User: How does a nanobody grip a surface where nonpolar side chains and exposed backbone lie among charged residues? That is the problem posed by this site on the toxin CcdB from Burkholderiales.

Target sequence: MARFDVYANPGKHATTTPYLLNVQSDLLDDLGSCVVIPLRRLSDFPNVKLSAHLTPVFEINGENYLLETPKLGAVPRRVLKHAVASLTHEHAKITAALDFLFHGY

Starting nanobody (VHH): QVQLVESGGGMVQPGGSLRLSCAASGFTFSSEAMSWVRRAPGKGPEWVSTIMELFDPISYADSVKGRFTISRDNAKNTLYLQMNSLKPEDTALYYCATENYYKPDGFDHWGQGTQVTVSS

The two are predicted to dock like this:
């Protein structure tokens, strides 16, 4: 498990929240929990104004997903079983979204 | 004080079904991730499934995926495990447990367990 790994949600609710992004520092891997942000299909938001800064969009396996930065939360690490991608190459956009959430700029 | 009381175990033939329940008290049930863990004879604890409200993630051990269904009723403070297509290797003492967010392989609280025996 590494920071910015993307995990599939294998449960009955996978169509509502198909992916979770790990945004917790690797220096904190001794915790039983991991802070994640949900990734949802961009097509689910056809008529909503979106902040590219706060809620950036990423391509995962050929489809576009919105990072719902304000919906971050902690989950037990054991529920994150199936890493399907990494967004490490997008770290600057993800970090900027977190900075915008907590600082407002 | 946290209390977790499992029930619904019993003896069943291979291919049969059972529904386990876990009655919870002494904490805010709706805000906690809840797990089922089992201990087979001569073996250590084996995680079975976890359910939580946040992001609605549900996770299963590979050995039970497709056969077992975890659910919860927050109004009744009750956790459930529907077990279908039971096999002899599912024979174990089944516990419900709360997750420990500060220790990677730990659970905070456990019930006393309910015995499931699958035999011909």

Reply: It has to cover the nonpolar surface while leaving polar groups either paired or in water. All structures and binding effects discussed here are computed predictions, not experimental observations. Numbering runs sequentially along each chain and follows no antibody scheme.

At the start, the binder's CDR2 lies over target L20, V36, P38 and V75. CDR3 pairs with the backbone of target G32 and S33, and binder E99 forms a salt bridge with target R78. Each trial alters the binder and is compared with the parent, the best design so far.

User: What happens with D56→G in CDR2 together with Y101→F in CDR3?

Reply: The pair is strongly favored by the calculation and becomes the parent. D56 rests against target H13, whereas glycine only grazes target N9 and H13. F101 keeps the backbone hydrogen bonds to target G32 and S33 and adds target V75 to its packing. Binder P57 also gains contact with target L20, and binder S59 with target K81. Glycine may let the loop settle differently, but neither substitution can be credited alone.

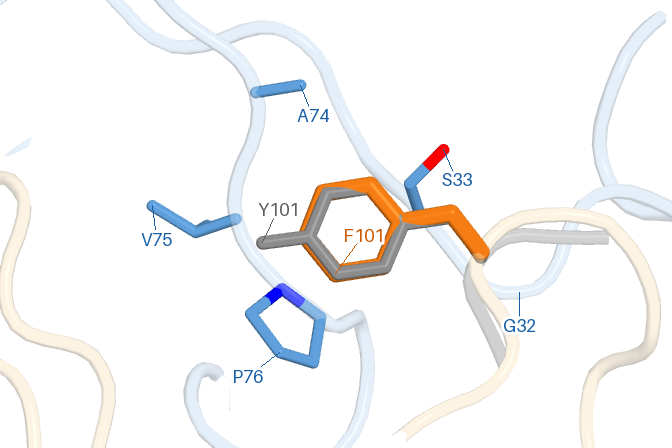
Y101→F beside target G32, S33, A74, V75 and P76, with the old side chain gray, the new one orange and target residues blue. Each close-up shows one of several predicted models, with close polar atoms joined by dashes; the description keeps to bonds found in a majority of the models.

User: What about F101→N?

Reply: It is predicted to be neutral, so the parent stays. Asparagine gives up the ring's contacts with target A74, V75 and P76 but retains the hydrogen bonds to target G32 and S33. This suggests that the backbone matters more here than the side chain.

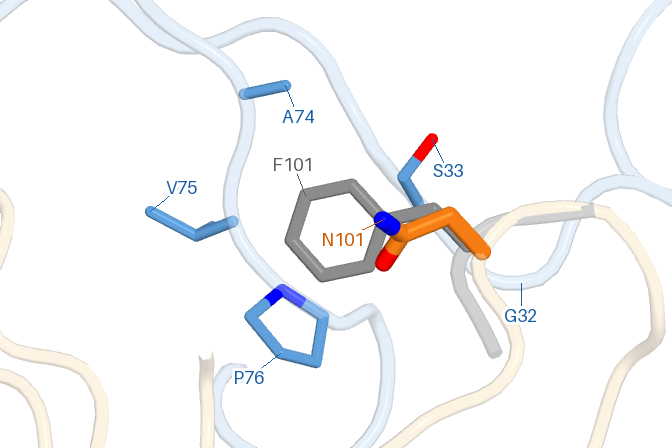
F101→N with target G32, S33 and A74 to P76.

User: And Y102→Q, next along CDR3?

Reply: Predicted affinity falls, and tyrosine is kept. Both residues merely brush target D30, L31 and G32, so their direct contacts do not explain the difference. Elsewhere, binder P57 loses target L20 and binder T50 gains target R78.

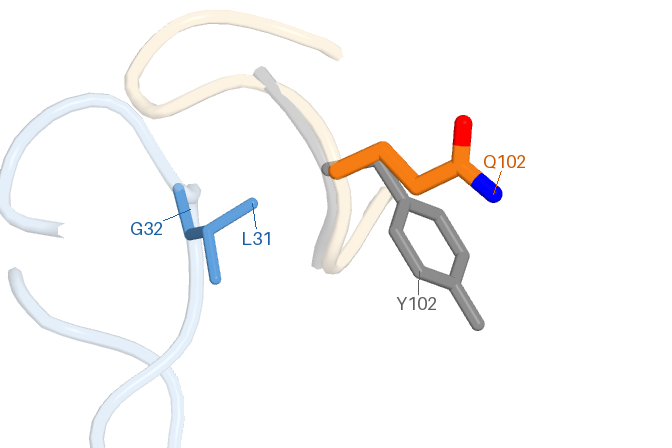
Y102→Q near target L31 and G32.

User: How does M52→N in CDR2 fare?

Reply: The calculation strongly disfavors it, so M52 remains. Either side chain lies against target V75 and P76. The likely difference is chemical: methionine suits these nonpolar neighbors, while an amide must shed water beside side chains that cannot hydrogen-bond with it.

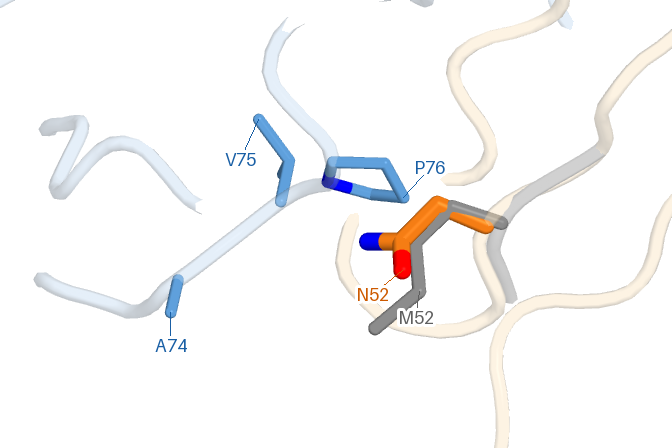
M52→N beside target A74, V75 and P76.

User: What does T50→L do, in the same CDR?

Reply: This substitution is predicted to be deleterious and is dropped. Threonine touches target V79, whereas leucine meets target P76 and R78. Binder S59 loses its hydrogen bond to the target R78 backbone and its contact with target K81, and binder K65 comes near the like charge of target K81. The larger side chain appears to unsettle its surroundings.

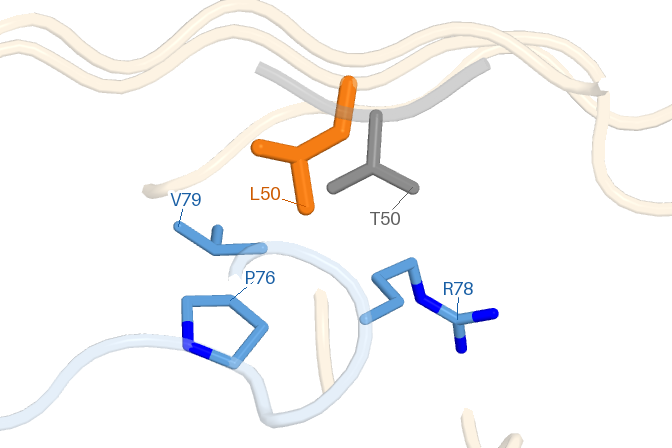
T50→L with target P76, R78 and V79.

User: Suppose CDR2 takes G56→L and P57→T together?

Reply: Predicted affinity is about the same, and the parent stands. Leucine leans on target H13, which glycine only skims. Threonine keeps proline's contact with target V79 but not target L20, and binder S59 loses its links to target R78 and K81. Gains and losses may cancel, though the pair does not separate them.

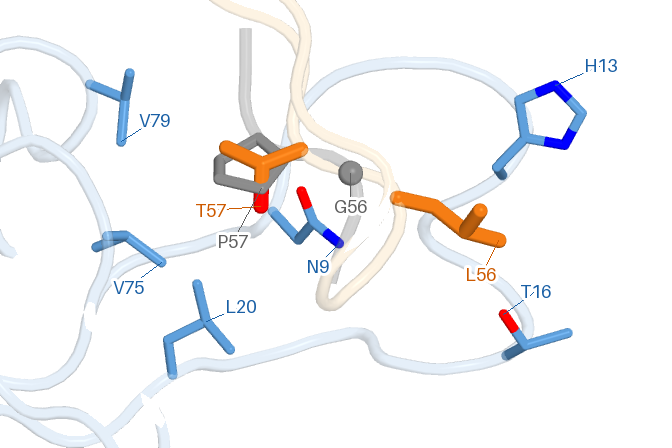
G56→L and P57→T among target N9, H13, T16, L20, V75 and V79.

User: What of F55→T in CDR2 with E99→Y in CDR3?

Reply: Together they are strongly disfavored by the calculation, and neither is kept. In the parent, F55 nestles among target T17, L20, V36, P38, G73 and V75, while E99 pairs with the charge of target R78. The variant cannot be placed reliably, so its contacts are unknown. Losing the buried ring, the salt bridge or both could be responsible.

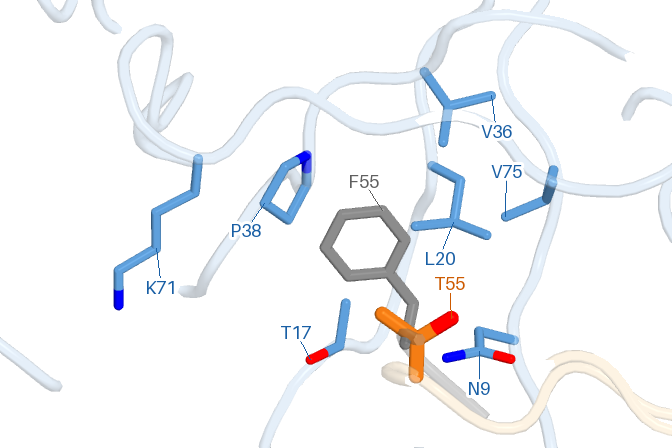
F55→T laid onto the parent's pose, with target N9, T17, L20, V36, P38, K71 and V75.

User: And N100→W in CDR3?

Reply: Predicted affinity falls sharply, so N100 stays. Asparagine makes only glancing contact with target G32, and no dependable binding arrangement emerges for tryptophan. The contacts offer no explanation, although such a bulky residue might distort the loop.

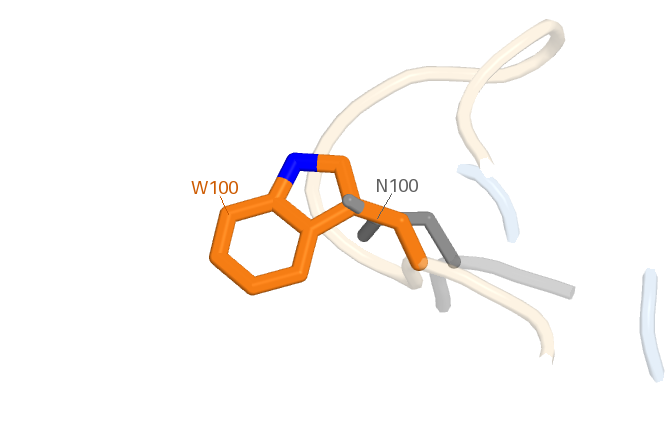
N100→W, with no target residue close enough to be drawn.

User: How does G56→N compare?

Reply: It is disfavored by the calculation, leaving glycine in place. Asparagine presses more closely on target H13, while binder P57 loses target L20 and binder T50 gains target R78. Glycine's backbone freedom may help, but leucine is tolerated alongside P57→T, so a side chain here is not always costly.

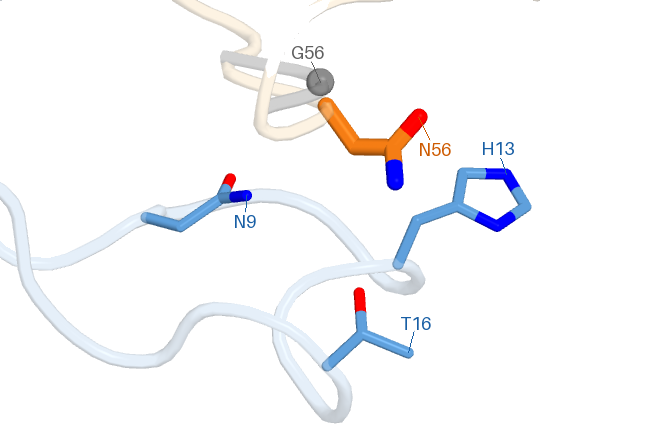
G56→N near target N9, H13 and T16.

User: What follows from P104→D in CDR3?

Reply: The prediction is neutral, and the parent is unchanged. Both residues touch target D30, but aspartate, which has the backbone NH that proline lacks, adds a backbone hydrogen bond to it. Placing two acidic side chains together may offset that gain.

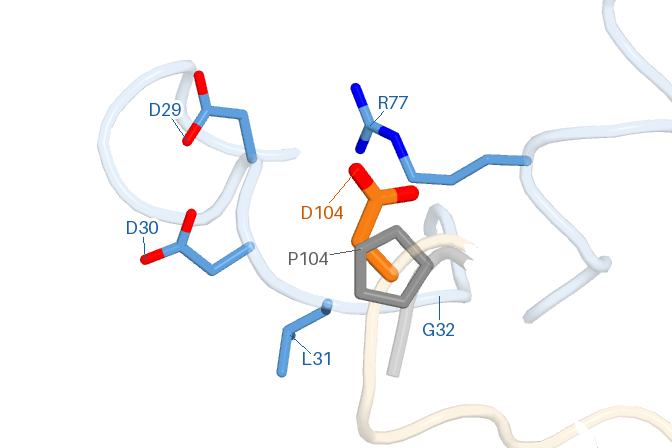
P104→D with target D29 to G32 and R77.

User: And P104→K?

Reply: Predicted affinity rises, making this the new parent. Lysine keeps the contact with target D30 and makes the same backbone bond as aspartate, and in both variants binder T50 gains target P76. Charge is therefore the plausible difference: a positive residue should suit target D29 and D30, although no salt bridge appears.

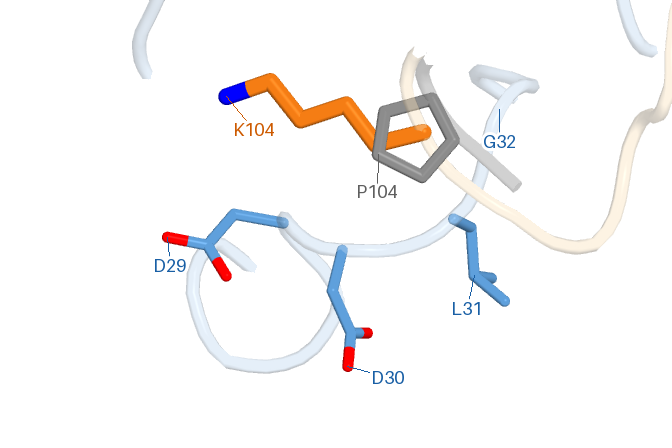
P104→K with target D29 to G32.

User: Back in CDR2, what does P57→I do?

Reply: It is predicted to be highly beneficial and is carried forward. In this parent, proline contacts target V79, while isoleucine reaches target P10 and V75 as well. Fuller coverage of that nonpolar surface seems to outweigh the losses: binder T50 and M52 leave target P76, and binder S59 loses its bond to the target R78 backbone.

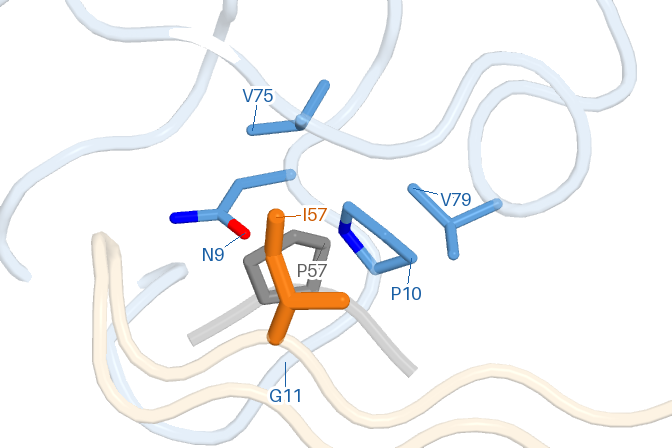
P57→I among target N9, P10, G11, V75 and V79.

User: How about L54→Q in that loop?

Reply: The calculation disfavors it, and leucine stays. L54 sits against target G73, whereas glutamine only skims target K71 to A74. Glycine leaves its backbone exposed, and a nonpolar side chain probably covers that flat spot better than an amide does.

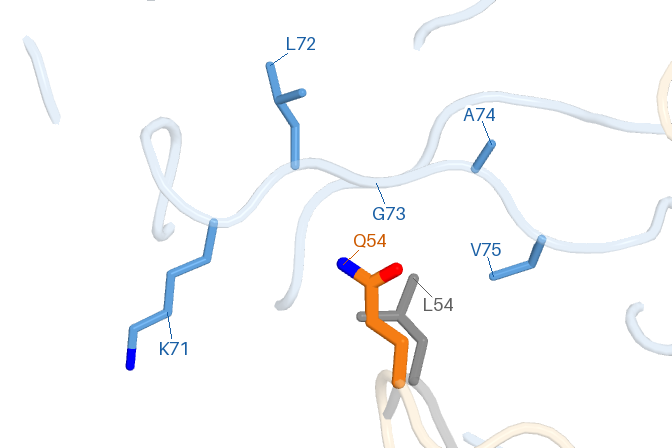
L54→Q alongside target K71 to V75.

User: What is the effect of F107→Y in CDR3?

Reply: Predicted affinity hardly moves, so F107 is retained. Both rings lie against target R78, and tyrosine's hydroxyl adds a hydrogen bond to it. That bond may simply replace one with water, giving little net return.

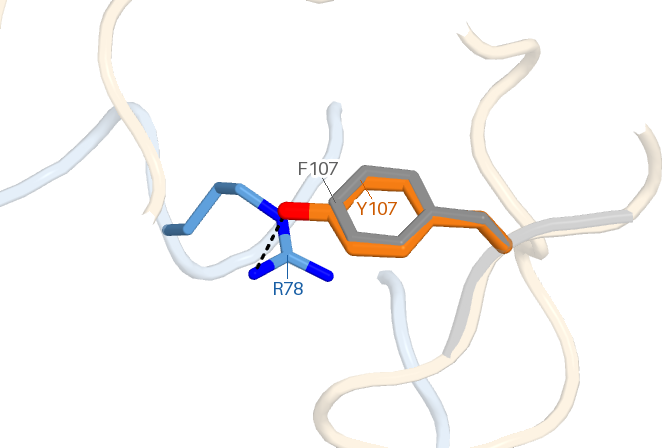
F107→Y beside target R78.

User: And F101→D?

Reply: This is predicted to be neutral and is not adopted. Like asparagine, aspartate loses contact with target A74, V75 and P76 while preserving the backbone bonds to target G32 and S33. Even a charge is tolerated, supporting the inference that this position works mainly through its backbone.

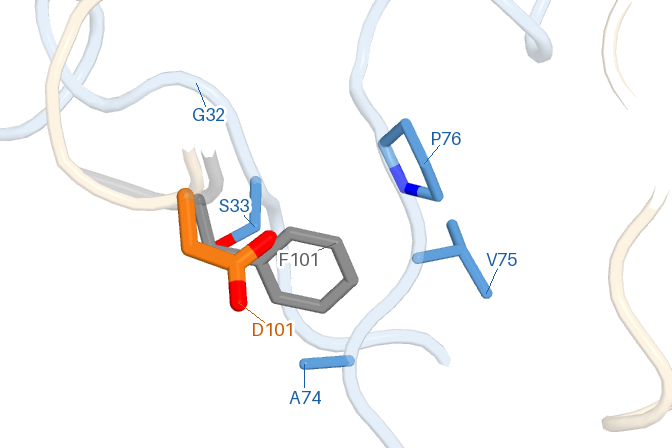
F101→D with target G32, S33 and A74 to P76.

User: What happens with A33→L in CDR1?

Reply: It is predicted to be severely deleterious, so alanine remains. Both residues touch target P76, and the variant even adds contact between binder M52 and target P76, plus a salt bridge from binder D105 to target R78. These contacts do not account for the result, though leucine may crowd a space suited to a methyl group.

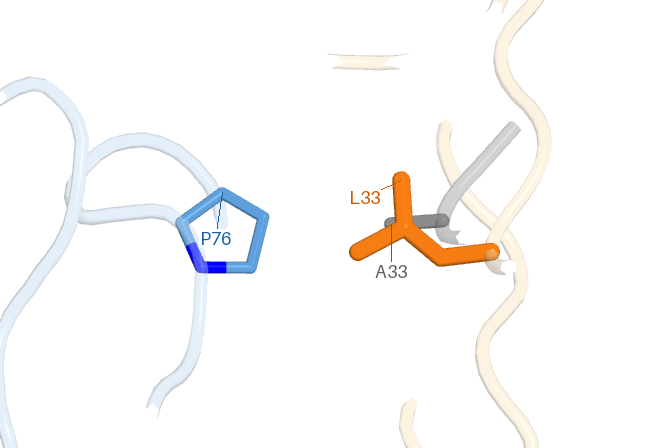
A33→L beside target P76.

User: How does I58→S in CDR2 come out?

Reply: The calculation has no clear preference, and the parent holds. Either residue makes a backbone hydrogen bond with target P10, which probably explains why the side chain can change. Binder S59 gains contact with target P10, while binder F55 loses target G73.

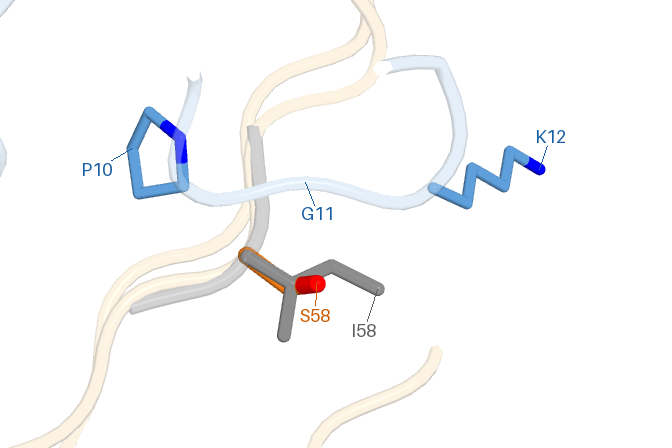
I58→S near target P10, G11 and K12.

User: What about L54→H combined with F101→N?

Reply: Predicted affinity falls steeply, and the pair is discarded. Histidine scarcely reaches target G73, where leucine rests. N101 again keeps its backbone bonds while losing target A74, V75 and P76. Since F101→N alone is neutral in an earlier parent, L54→H is the likelier cause, although a combined effect is possible.

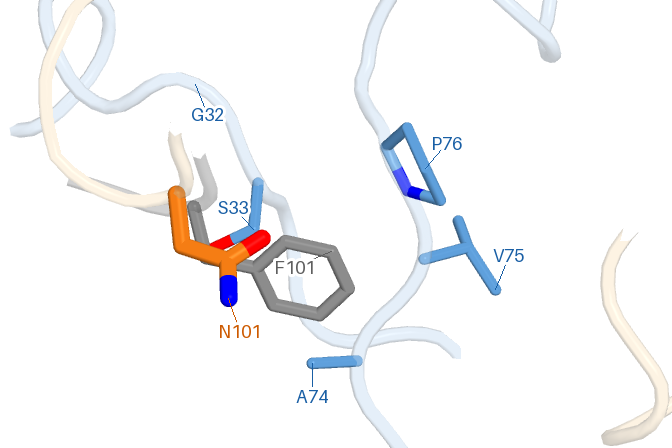
F101→N with target G32, S33, A74, V75 and P76.

User: Which design is best overall?

Reply: The one carrying D56→G, P57→I, Y101→F and P104→K. The calculation strongly favors it over the start, and its interface is predicted with confidence.

Final sequence: QVQLVESGGGMVQPGGSLRLSCAASGFTFSSEAMSWVRRAPGKGPEWVSTIMELFGIISYADSVKGRFTISRDNAKNTLYLQMNSLKPEDTALYYCATENFYKKDGFDHWGQGTQVTVSS

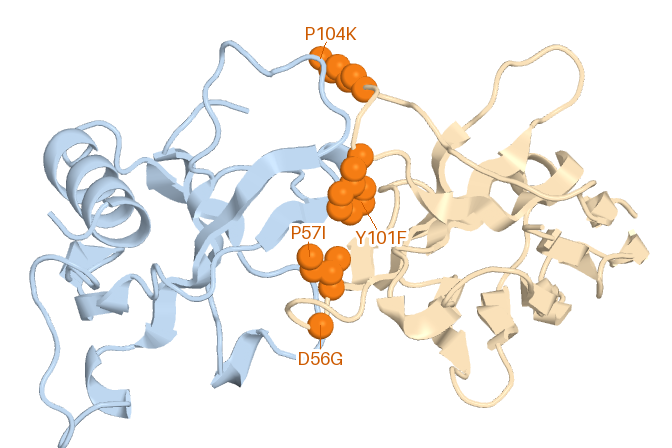
The whole final complex, with the target pale blue, the binder pale orange and side chains that differ from the start as orange spheres.

User: So what does this target want from a binder?

Reply: The predictions favor a nonpolar CDR2 face, with binder M52 on target V75, L54 on target G73, and I57 across target P10, V75 and V79. Binder F55 covers target L20, V36 and P38, and binder E99 pairs with target R78. That ring and that acid both seem worth keeping, though they are only changed together.

At binder positions 58 and 101, backbone hydrogen bonds appear to matter more than side-chain identity. Glycine is preferred to asparagine at binder position 56, and lysine is preferred at 104, beside the target's acidic loop.

The predictions argue against polar replacements at binder positions 52 and 54, added bulk at 33, 50 and 100, and glutamine in place of Y102. Overall, they favor covering the nonpolar patch and preserving backbone pairing, while an extra hydrogen bond or salt bridge does not by itself ensure higher predicted affinity.